# Changing a minibinder against an electron transfer flavoprotein domain

The starting design is a helical minibinder of 65 residues. Its target is a bacterial protein containing an electron transfer flavoprotein alpha/beta-subunit N-terminal domain.

Target sequence: MSDTKKIAVIVRDRPGEALRVSGGLTLADDTVDVFILDRKLDKANPEIAAPLELVNELELKTYSNNPDNGATTLTLDEMAKKLLEYDVVVPY

Starting design: QSLKERVIDFHLKEMPPEAAKILREFAKNPSLSEEELKFLYKAMEKYMSDGSALAMKYYIEKMYR

Modelled complex:
């Protein structure tokens, strides 16, 4: 268990890119959780829908302060506390 | 097709076939010549989105020995 990191990816400004990063970071066996801030993901946009499908198939844990995102709902304060559990936080 | 292969293919669909082939072979046996590495990094910079390039570079750097 020597080199596995726990990574949080923040989905905020570029959701398609954030979701792509989330999936790709799993290749080296790190744990990746996804935190979706504020916005409802535009699932009609294929640039979001396609990488989101990958994230779901990888069964990555997802959190959001917006209950419309179909993730585990947390307040911003709860997310801030939970993010302390992570070795690396990557905002997009 | 394994989930790992699906992740790789998802990121490689934007790449020229020759660059994609090199990265697929790297996923099986993580060994790259200096020439292959230079070619891959140039292709990633030219053709991949920022997120895909960051994730693939991280994968290569972590696994390459």
């Amino acid at each position: 268990m020597s080199d596995t990191k726990k990574i949080a990816v923040i989905v905020r400004d570029r959701p398609g890119e954030a979701l792509r990063v989330s999936g790709g970071l799993t290749l080296a066996d790190d744990t990746v959780d996804v935190f979706i801030l504020d916005r409802k993901l535009d699932k009609a946009n294929p640039e979001i829908a396609a990488p989101l499908e990958l994230v779901n198939e990888l069964e990555l844990k997802t959190y959001s302060n917006n209950p419309d995102n179909g993730a585990t709902t947390l307040t911003l304060d709860e997310m801030a506390k939970k993010l302390l559990e992570y070795d690396v936080v990557v905002p997009y | 097709q394994s989930l790992k292969e699906r992740v790789i293919d998802f990121h490689l669909k934007e790449m020229p076939p020759e660059a994609a082939k090199i990265l697929r072979e790297f996923a099986k046996n993580p060994s790259l010549s200096e020439e292959e590495l230079k070619f891959l990094y140039k292709a990633m910079e030219k053709y991949m989105s920022d997120g895909s390039a960051l994730a693939m570079k991280y994968y290569i750097e972590k696994m390459y020995r």

Nothing here comes from measurement; every structure and outcome is a prediction.

The binder rests mainly on its helices 1 and 4. In helix 1, Leu3, Val7, Ile8 and Phe10 cover a nonpolar surface that includes target Leu27, Leu54 and Leu58, while Arg6 pairs with target Glu57. In helix 4, Ala55, Met56, Tyr58, Tyr59 and Met63 lie along target Gly24, Leu25, Leu27 and Ala28. Salt bridges at either end of this helix join binder Asp50 to target Arg14 and binder Lys62 to target Asp30.

## Leu54→Phe

Which tag fits the Leu54→Phe mutant against the starting design: better, worse or tie?

Prediction: Better. In binder helix 4, Leu54 only grazes target Val21, Leu25 and Tyr92, whereas phenylalanine settles against target Val21, Leu25 and Val90. The larger ring probably fills nonpolar space that leucine leaves open. Binder Ser52 also gains a hydrogen bond to target Arg20. The change is kept.

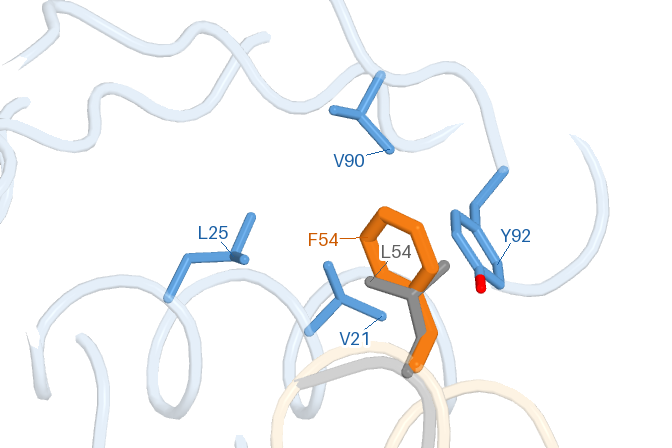
Leu54→Phe beside target Val21, Leu25, Val90 and Tyr92, with the old side chain gray, the new one orange and target residues blue. In every panel, a dashed line is a polar contact in that particular model; the discussion ignores those that don't recur across predictions.

## Met63→Phe

The Met63→Phe mutant and the best design so far are expected to bind about equally. True or false?

Prediction: True, about equally. Either side chain rests on target Ala28 from the end of helix 4, which suggests that a ring has little more to bury here. Binder Tyr58 adds packing against target Ala28 and Asp30, and binder Lys62 adds a hydrogen bond to that alanine's backbone, without clear benefit. Met63 stays.

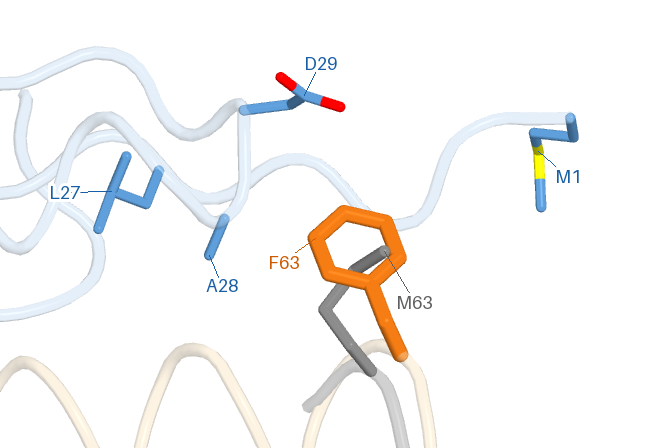
Met63→Phe near target Leu27, Ala28 and Asp29.

## His11→Trp/Lys62→His

Is the His11→Trp/Lys62→His mutant predicted to bind more tightly than the best design so far?

Prediction: No, far less tightly. Binder His11 lies against target Arg20 and Gly24 and hydrogen-bonds to the arginine's backbone. Binder Lys62 pairs with target Asp30 and also contacts target Ala28 and the Asp3 backbone. The mutant cannot be placed reliably. Tryptophan may be too bulky, or the shorter, mostly neutral histidine may forfeit the salt bridge. Neither change is kept.

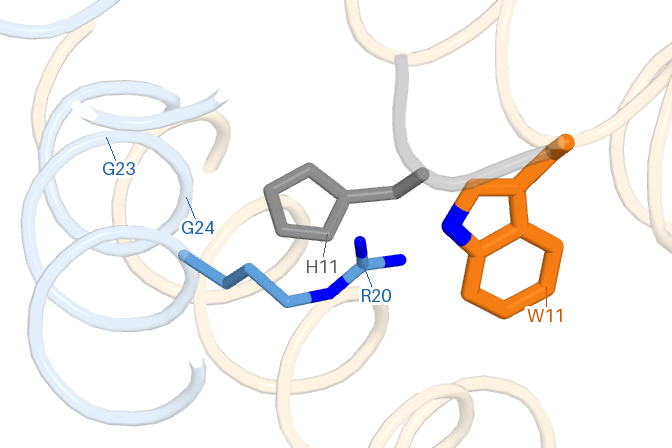
His11→Trp laid onto the earlier design's pose, with target Arg20, Gly23 and Gly24.

## Asp50→Asn/Tyr58→Phe/Tyr59→Arg

Asp50→Asn/Tyr58→Phe/Tyr59→Arg would impair modelled recognition of the target. True?

Prediction: True, and severely. These helix 4 changes remove the charge that pairs with target Arg14, delete the hydroxyl that bonds to target Asp30, and put a charge where a ring covers target Leu27 and Ala28. Any of them could be responsible, and the mutant's placement is too uncertain to show new contacts. All are dropped.

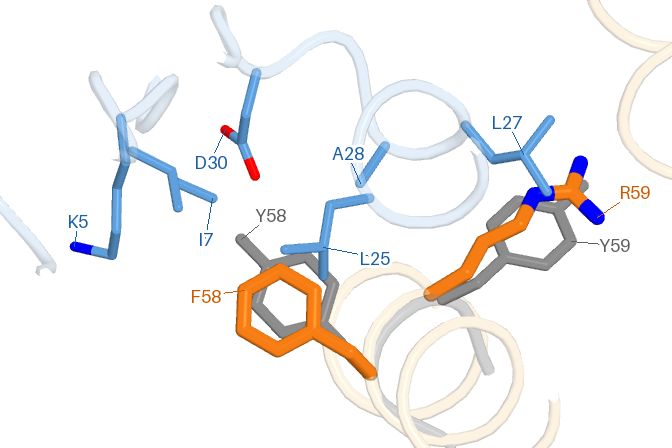
Tyr58→Phe/Tyr59→Arg near target Leu25, Leu27, Ala28 and Asp30.

## Leu3→Lys/Phe10→Tyr/His11→Tyr

Leu3→Lys/Phe10→Tyr/His11→Tyr: good idea or bad idea for binding?

Prediction: Bad idea; computed binding drops sharply. Binder Leu3 covers target Leu58, and binder Phe10 nestles among target Arg20, Ala50, Pro51 and Leu54. A charge or hydroxyl may be costly in this largely nonpolar packing, and tyrosine replacing binder His11 may crowd target Gly24. No dependable complex emerges to separate these possibilities, and the mutant is set aside.

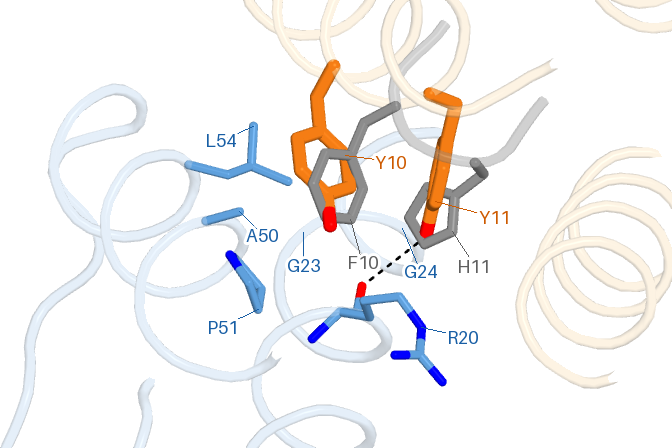
Phe10→Tyr/His11→Tyr near target Arg20, Gly24, Ala50, Pro51 and Leu54.

## Glu25→Asp/Ser49→Tyr

Better, worse or tie: how does Glu25→Asp/Ser49→Tyr compare with the best design so far?

Prediction: Better. In the loop before helix 4, binder Ser49 hydrogen-bonds to target Glu17. Tyrosine instead spreads across target Glu17, Arg20 and Glu47, with a hydrogen bond to Glu47. Binder position 25, in helix 2, has no lasting target contact in either form, so the ring is the likelier cause, though it is not tested alone. Binder Val7, Phe54 and Met63 lose packing against target Leu54, Leu25 and Ala28, respectively. Both changes carry forward.

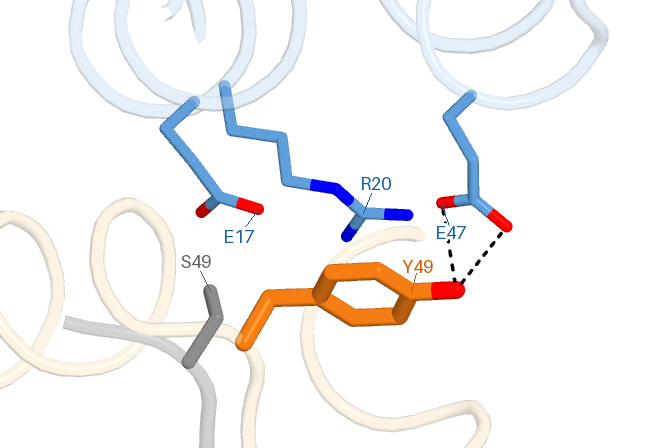
Ser49→Tyr with target Glu17, Arg20 and Glu47.

## Tyr64→Asn

Tyr64→Asn leaves predicted binding about equal to that of the best design so far. True or false?

Prediction: False; the mutant is expected to bind better. Neither residue steadily touches the target from the binder's tail. Binder Phe10 loses packing against target Arg20, as does binder His11 against target Arg20 and Gly24, so the contacts do not explain the gain. Asn64 is kept.

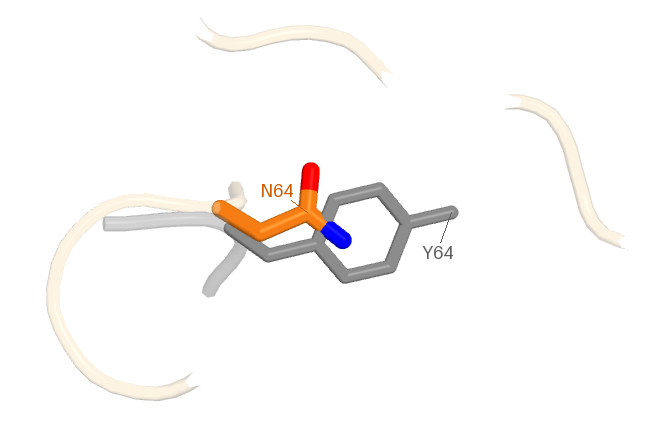
Tyr64→Asn, with no target residue close enough to draw.

## Tyr59→Phe

Does the Tyr59→Phe mutant show tighter computed binding than the best design so far?

Prediction: No, it is weaker. Both rings cover target Leu27 and Ala28 from helix 4, so their contacts leave the hydroxyl's value unexplained. The effect may be indirect: a salt bridge from binder Glu14 to target Arg20 disappears, while binder Phe10 regains contact with that arginine. Tyr59 stays.

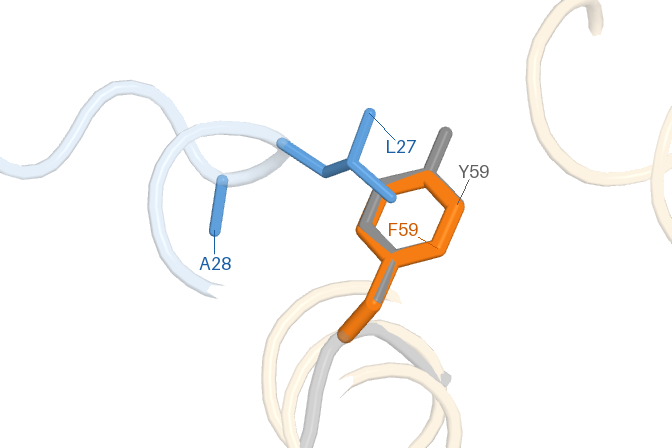
Tyr59→Phe beside target Leu27 and Ala28.

## Gly51→Asn/Ser52→Tyr/Met63→Val

Is it true that Gly51→Asn/Ser52→Tyr/Met63→Val would impair recognition of the target?

Prediction: True; modelled recognition suffers greatly. At the start of helix 4, binder Gly51 bonds through its backbone to target Glu17, and binder Ser52 skims target Glu17 and Arg20. Larger side chains may obstruct this close approach, while valine may fit target Ala28 less well than binder Met63 does. The mutant has no reliable placement, and this comparison singles out no change. None is kept.

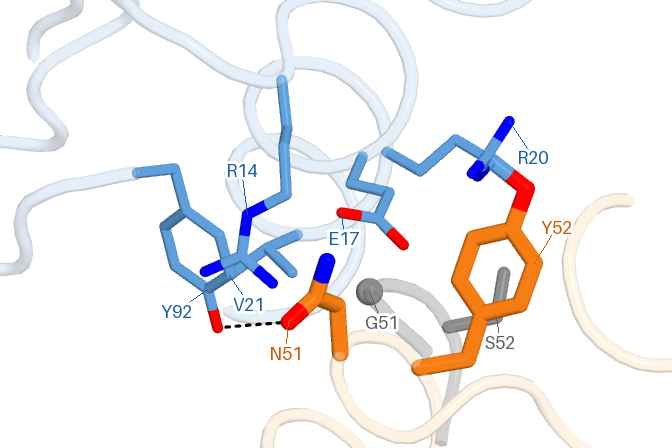
Gly51→Asn/Ser52→Tyr near target Arg14, Glu17, Arg20, Val21 and Tyr92.

## Lys4→Ala/Tyr49→Gln

Is Lys4→Ala/Tyr49→Gln a good or a bad idea for binding?

Prediction: A bad idea; expected affinity falls steeply. In the best design so far, Lys4 of helix 1 lies against target Leu27 and pairs with target Asp29, while binder Tyr49 covers target Glu17, Arg20 and Glu47. Alanine cannot form the salt bridge, and glutamine lacks the ring's broad face. Either loss could matter, but the new contacts are unresolved. Both changes are dropped.

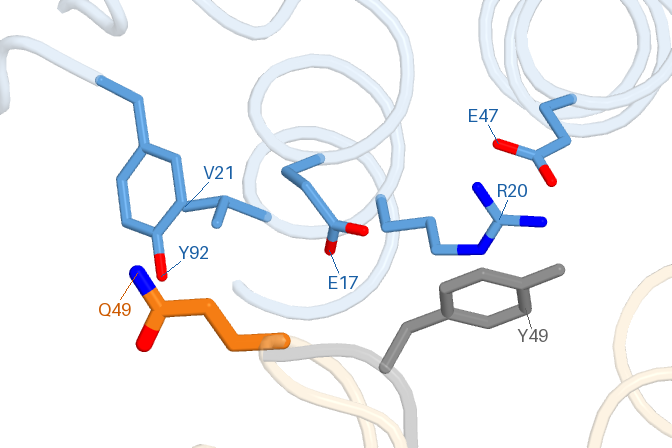
Tyr49→Gln laid onto the earlier design's pose, near target Glu17, Arg20 and Glu47.

## Met44→Ile

Against the best design so far, should Met44→Ile be tagged better, worse or tie?

Prediction: Worse, by a wide margin. Neither residue holds a target contact from helix 3. Binder Phe10 and His11 even regain packing against target Arg20, and the histidine against target Gly24, so the contacts do not account for the loss. Isoleucine branches close to the backbone and might disturb the binder's own fold. Met44 stays.

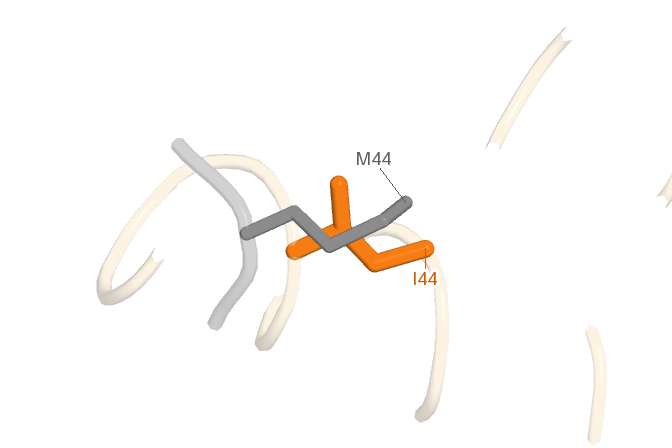
Met44→Ile, with no target residue near enough to show.

## Phe54→Ile

True or false: the Phe54→Ile mutant and the best design so far have about equal predicted affinity?

Prediction: False; the mutant's is far lower. Binder Phe54 now lies against target Val21, Val90 and Tyr92, and isoleucine keeps all but Val90. Target Arg20 also loses its salt bridge to binder Glu14 while gaining contact with binder Phe10. Since leucine also does less well here, the patch seems to prefer a broad ring to a branched chain. Phe54 stays.

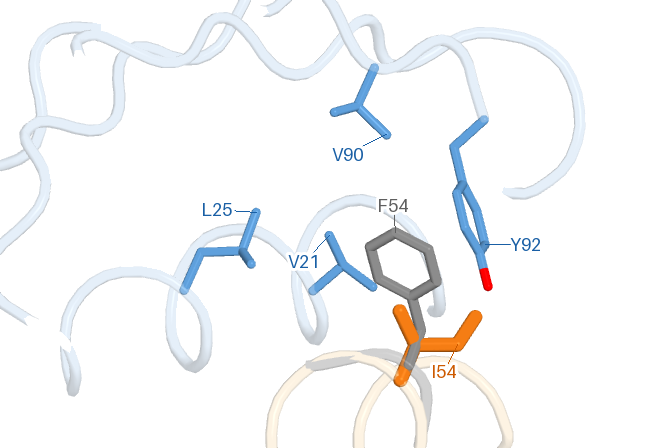
Phe54→Ile with target Val21, Leu25, Val90 and Tyr92.

## Arg6→Tyr/Phe10→Val

Is the Arg6→Tyr/Phe10→Val mutant expected to bind more tightly than the best design so far?

Prediction: No, much less tightly. In helix 1, tyrosine cannot reproduce the salt bridge from binder Arg6 to target Glu57, and valine is probably too small to span target Ala50, Pro51 and Leu54 as binder Phe10 does. The mutant's placement is uncertain, as is each change's share of the loss. Neither is kept.

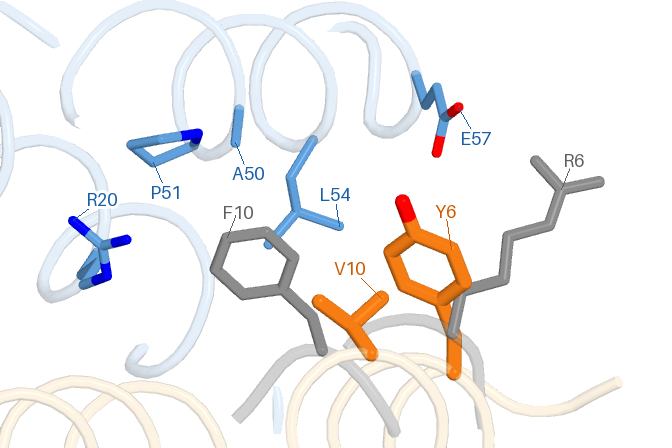
Arg6→Tyr/Phe10→Val laid onto the earlier design's pose, near target Ala50, Pro51, Leu54 and Glu57.

## Arg6→Lys/Leu12→Ala/Lys13→Pro

Arg6→Lys/Leu12→Ala/Lys13→Pro would impair recognition of the target. True?

Prediction: Not true; computed recognition improves. Binder Lys6 only brushes target Leu54 and Glu57, so the arginine's salt bridge appears dispensable here. Binder positions 12 and 13 have no stable target contact before or after.

Elsewhere, binder His11 trades its hydrogen bond to the backbone of target Arg20 for packing against target Arg20 and Gly24, and binder Met56 also reaches that glycine. Binder Phe54 loses target Val90, and binder Tyr59 loses target Ala28. Proline may reshape the end of helix 1 and shift the fit, but no single change can be credited. All three carry forward.

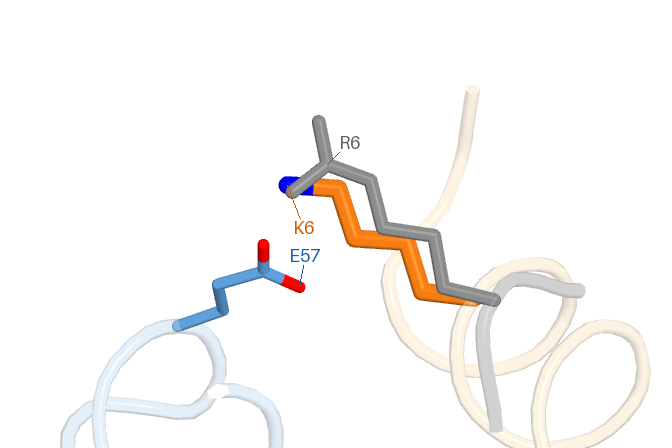
Arg6→Lys beside target Glu57.

## Met56→Gln

What about Met56→Gln: good or bad for binding?

Prediction: Bad; modelled binding is far weaker. From the middle of helix 4, binder Met56 covers target Gly24 and Leu27. Glutamine is similar in length, but its polar amide is probably costly to bury on this surface. No trustworthy bound arrangement emerges, and Met56 stays.

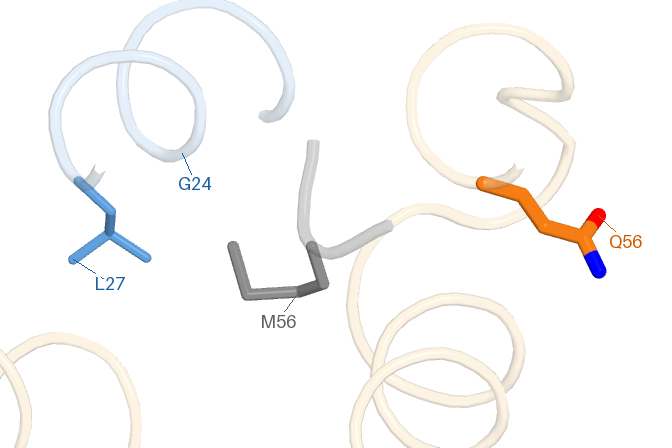
Met56→Gln laid onto the earlier design's pose, with target Gly24 and Leu27.

## Ser52→Tyr

Which describes Ser52→Tyr beside the best design so far: better, worse or tie?

Prediction: Far worse. Binder Ser52 makes only glancing contact with target Glu17 and Arg20, yet with tyrosine the binder cannot be positioned with confidence. There may be no room for a ring at this end of helix 4. This change could be enough to explain the Gly51→Asn/Ser52→Tyr/Met63→Val result, though that does not show the other two to be harmless. Ser52 stays.

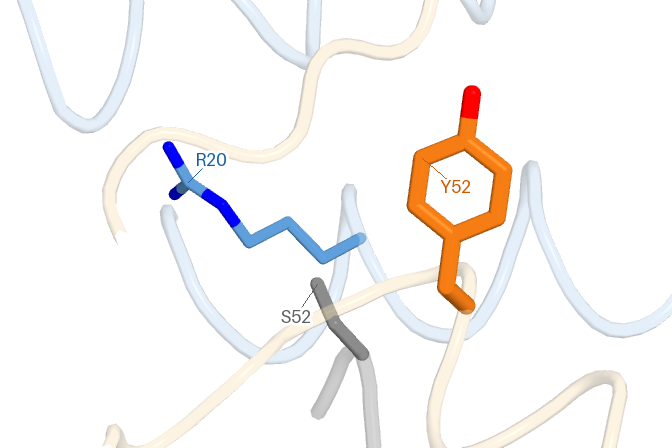
Ser52→Tyr beside target Arg20.

## The final design

The best design overall carries Arg6→Lys/Leu12→Ala/Lys13→Pro/Glu25→Asp/Ser49→Tyr/Leu54→Phe/Tyr64→Asn. It is predicted to bind far better than the starting design, and its interface is modelled with confidence.

Final sequence: QSLKEKVIDFHAPEMPPEAAKILRDFAKNPSLSEEELKFLYKAMEKYMYDGSAFAMKYYIEKMNR

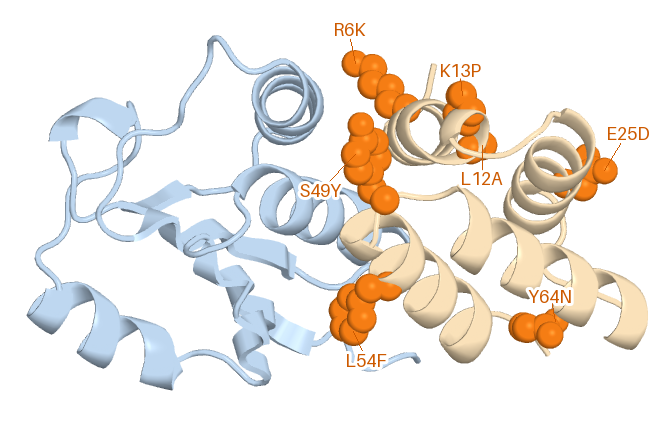
The final complex, with the target pale blue, the binder pale orange and side chains that differ from the start as orange spheres.

## What this target wants from a binder

The predictions favor a nonpolar core. Binder Leu3, Val7, Ile8 and Phe10 cover the surface around target Leu27, Leu54 and Leu58, while binder Ala55, Met56, Tyr58 and Tyr59 follow the target helix from Gly24 to Ala28. Single changes support phenylalanine at binder position 54, beside target Val21, along with methionine at binder position 56 and tyrosine at 59. Support for binder Tyr49, Phe10 and His11 comes only from combined changes.

Around that core, the favored design matches charges: binder Lys4, Glu14, Asp50 and Lys62 pair with target Asp29, Arg20, Arg14 and Asp30, respectively. Binder Tyr58 adds a hydrogen bond to target Asp30.

On the binder, the predictions argue against a bulky ring at position 52, a branched aliphatic chain at 54, a polar amide at 56 and removal of the hydroxyl at 59. They also favor methionine over isoleucine at 44 and asparagine over tyrosine at 64, although neither position steadily touches the target.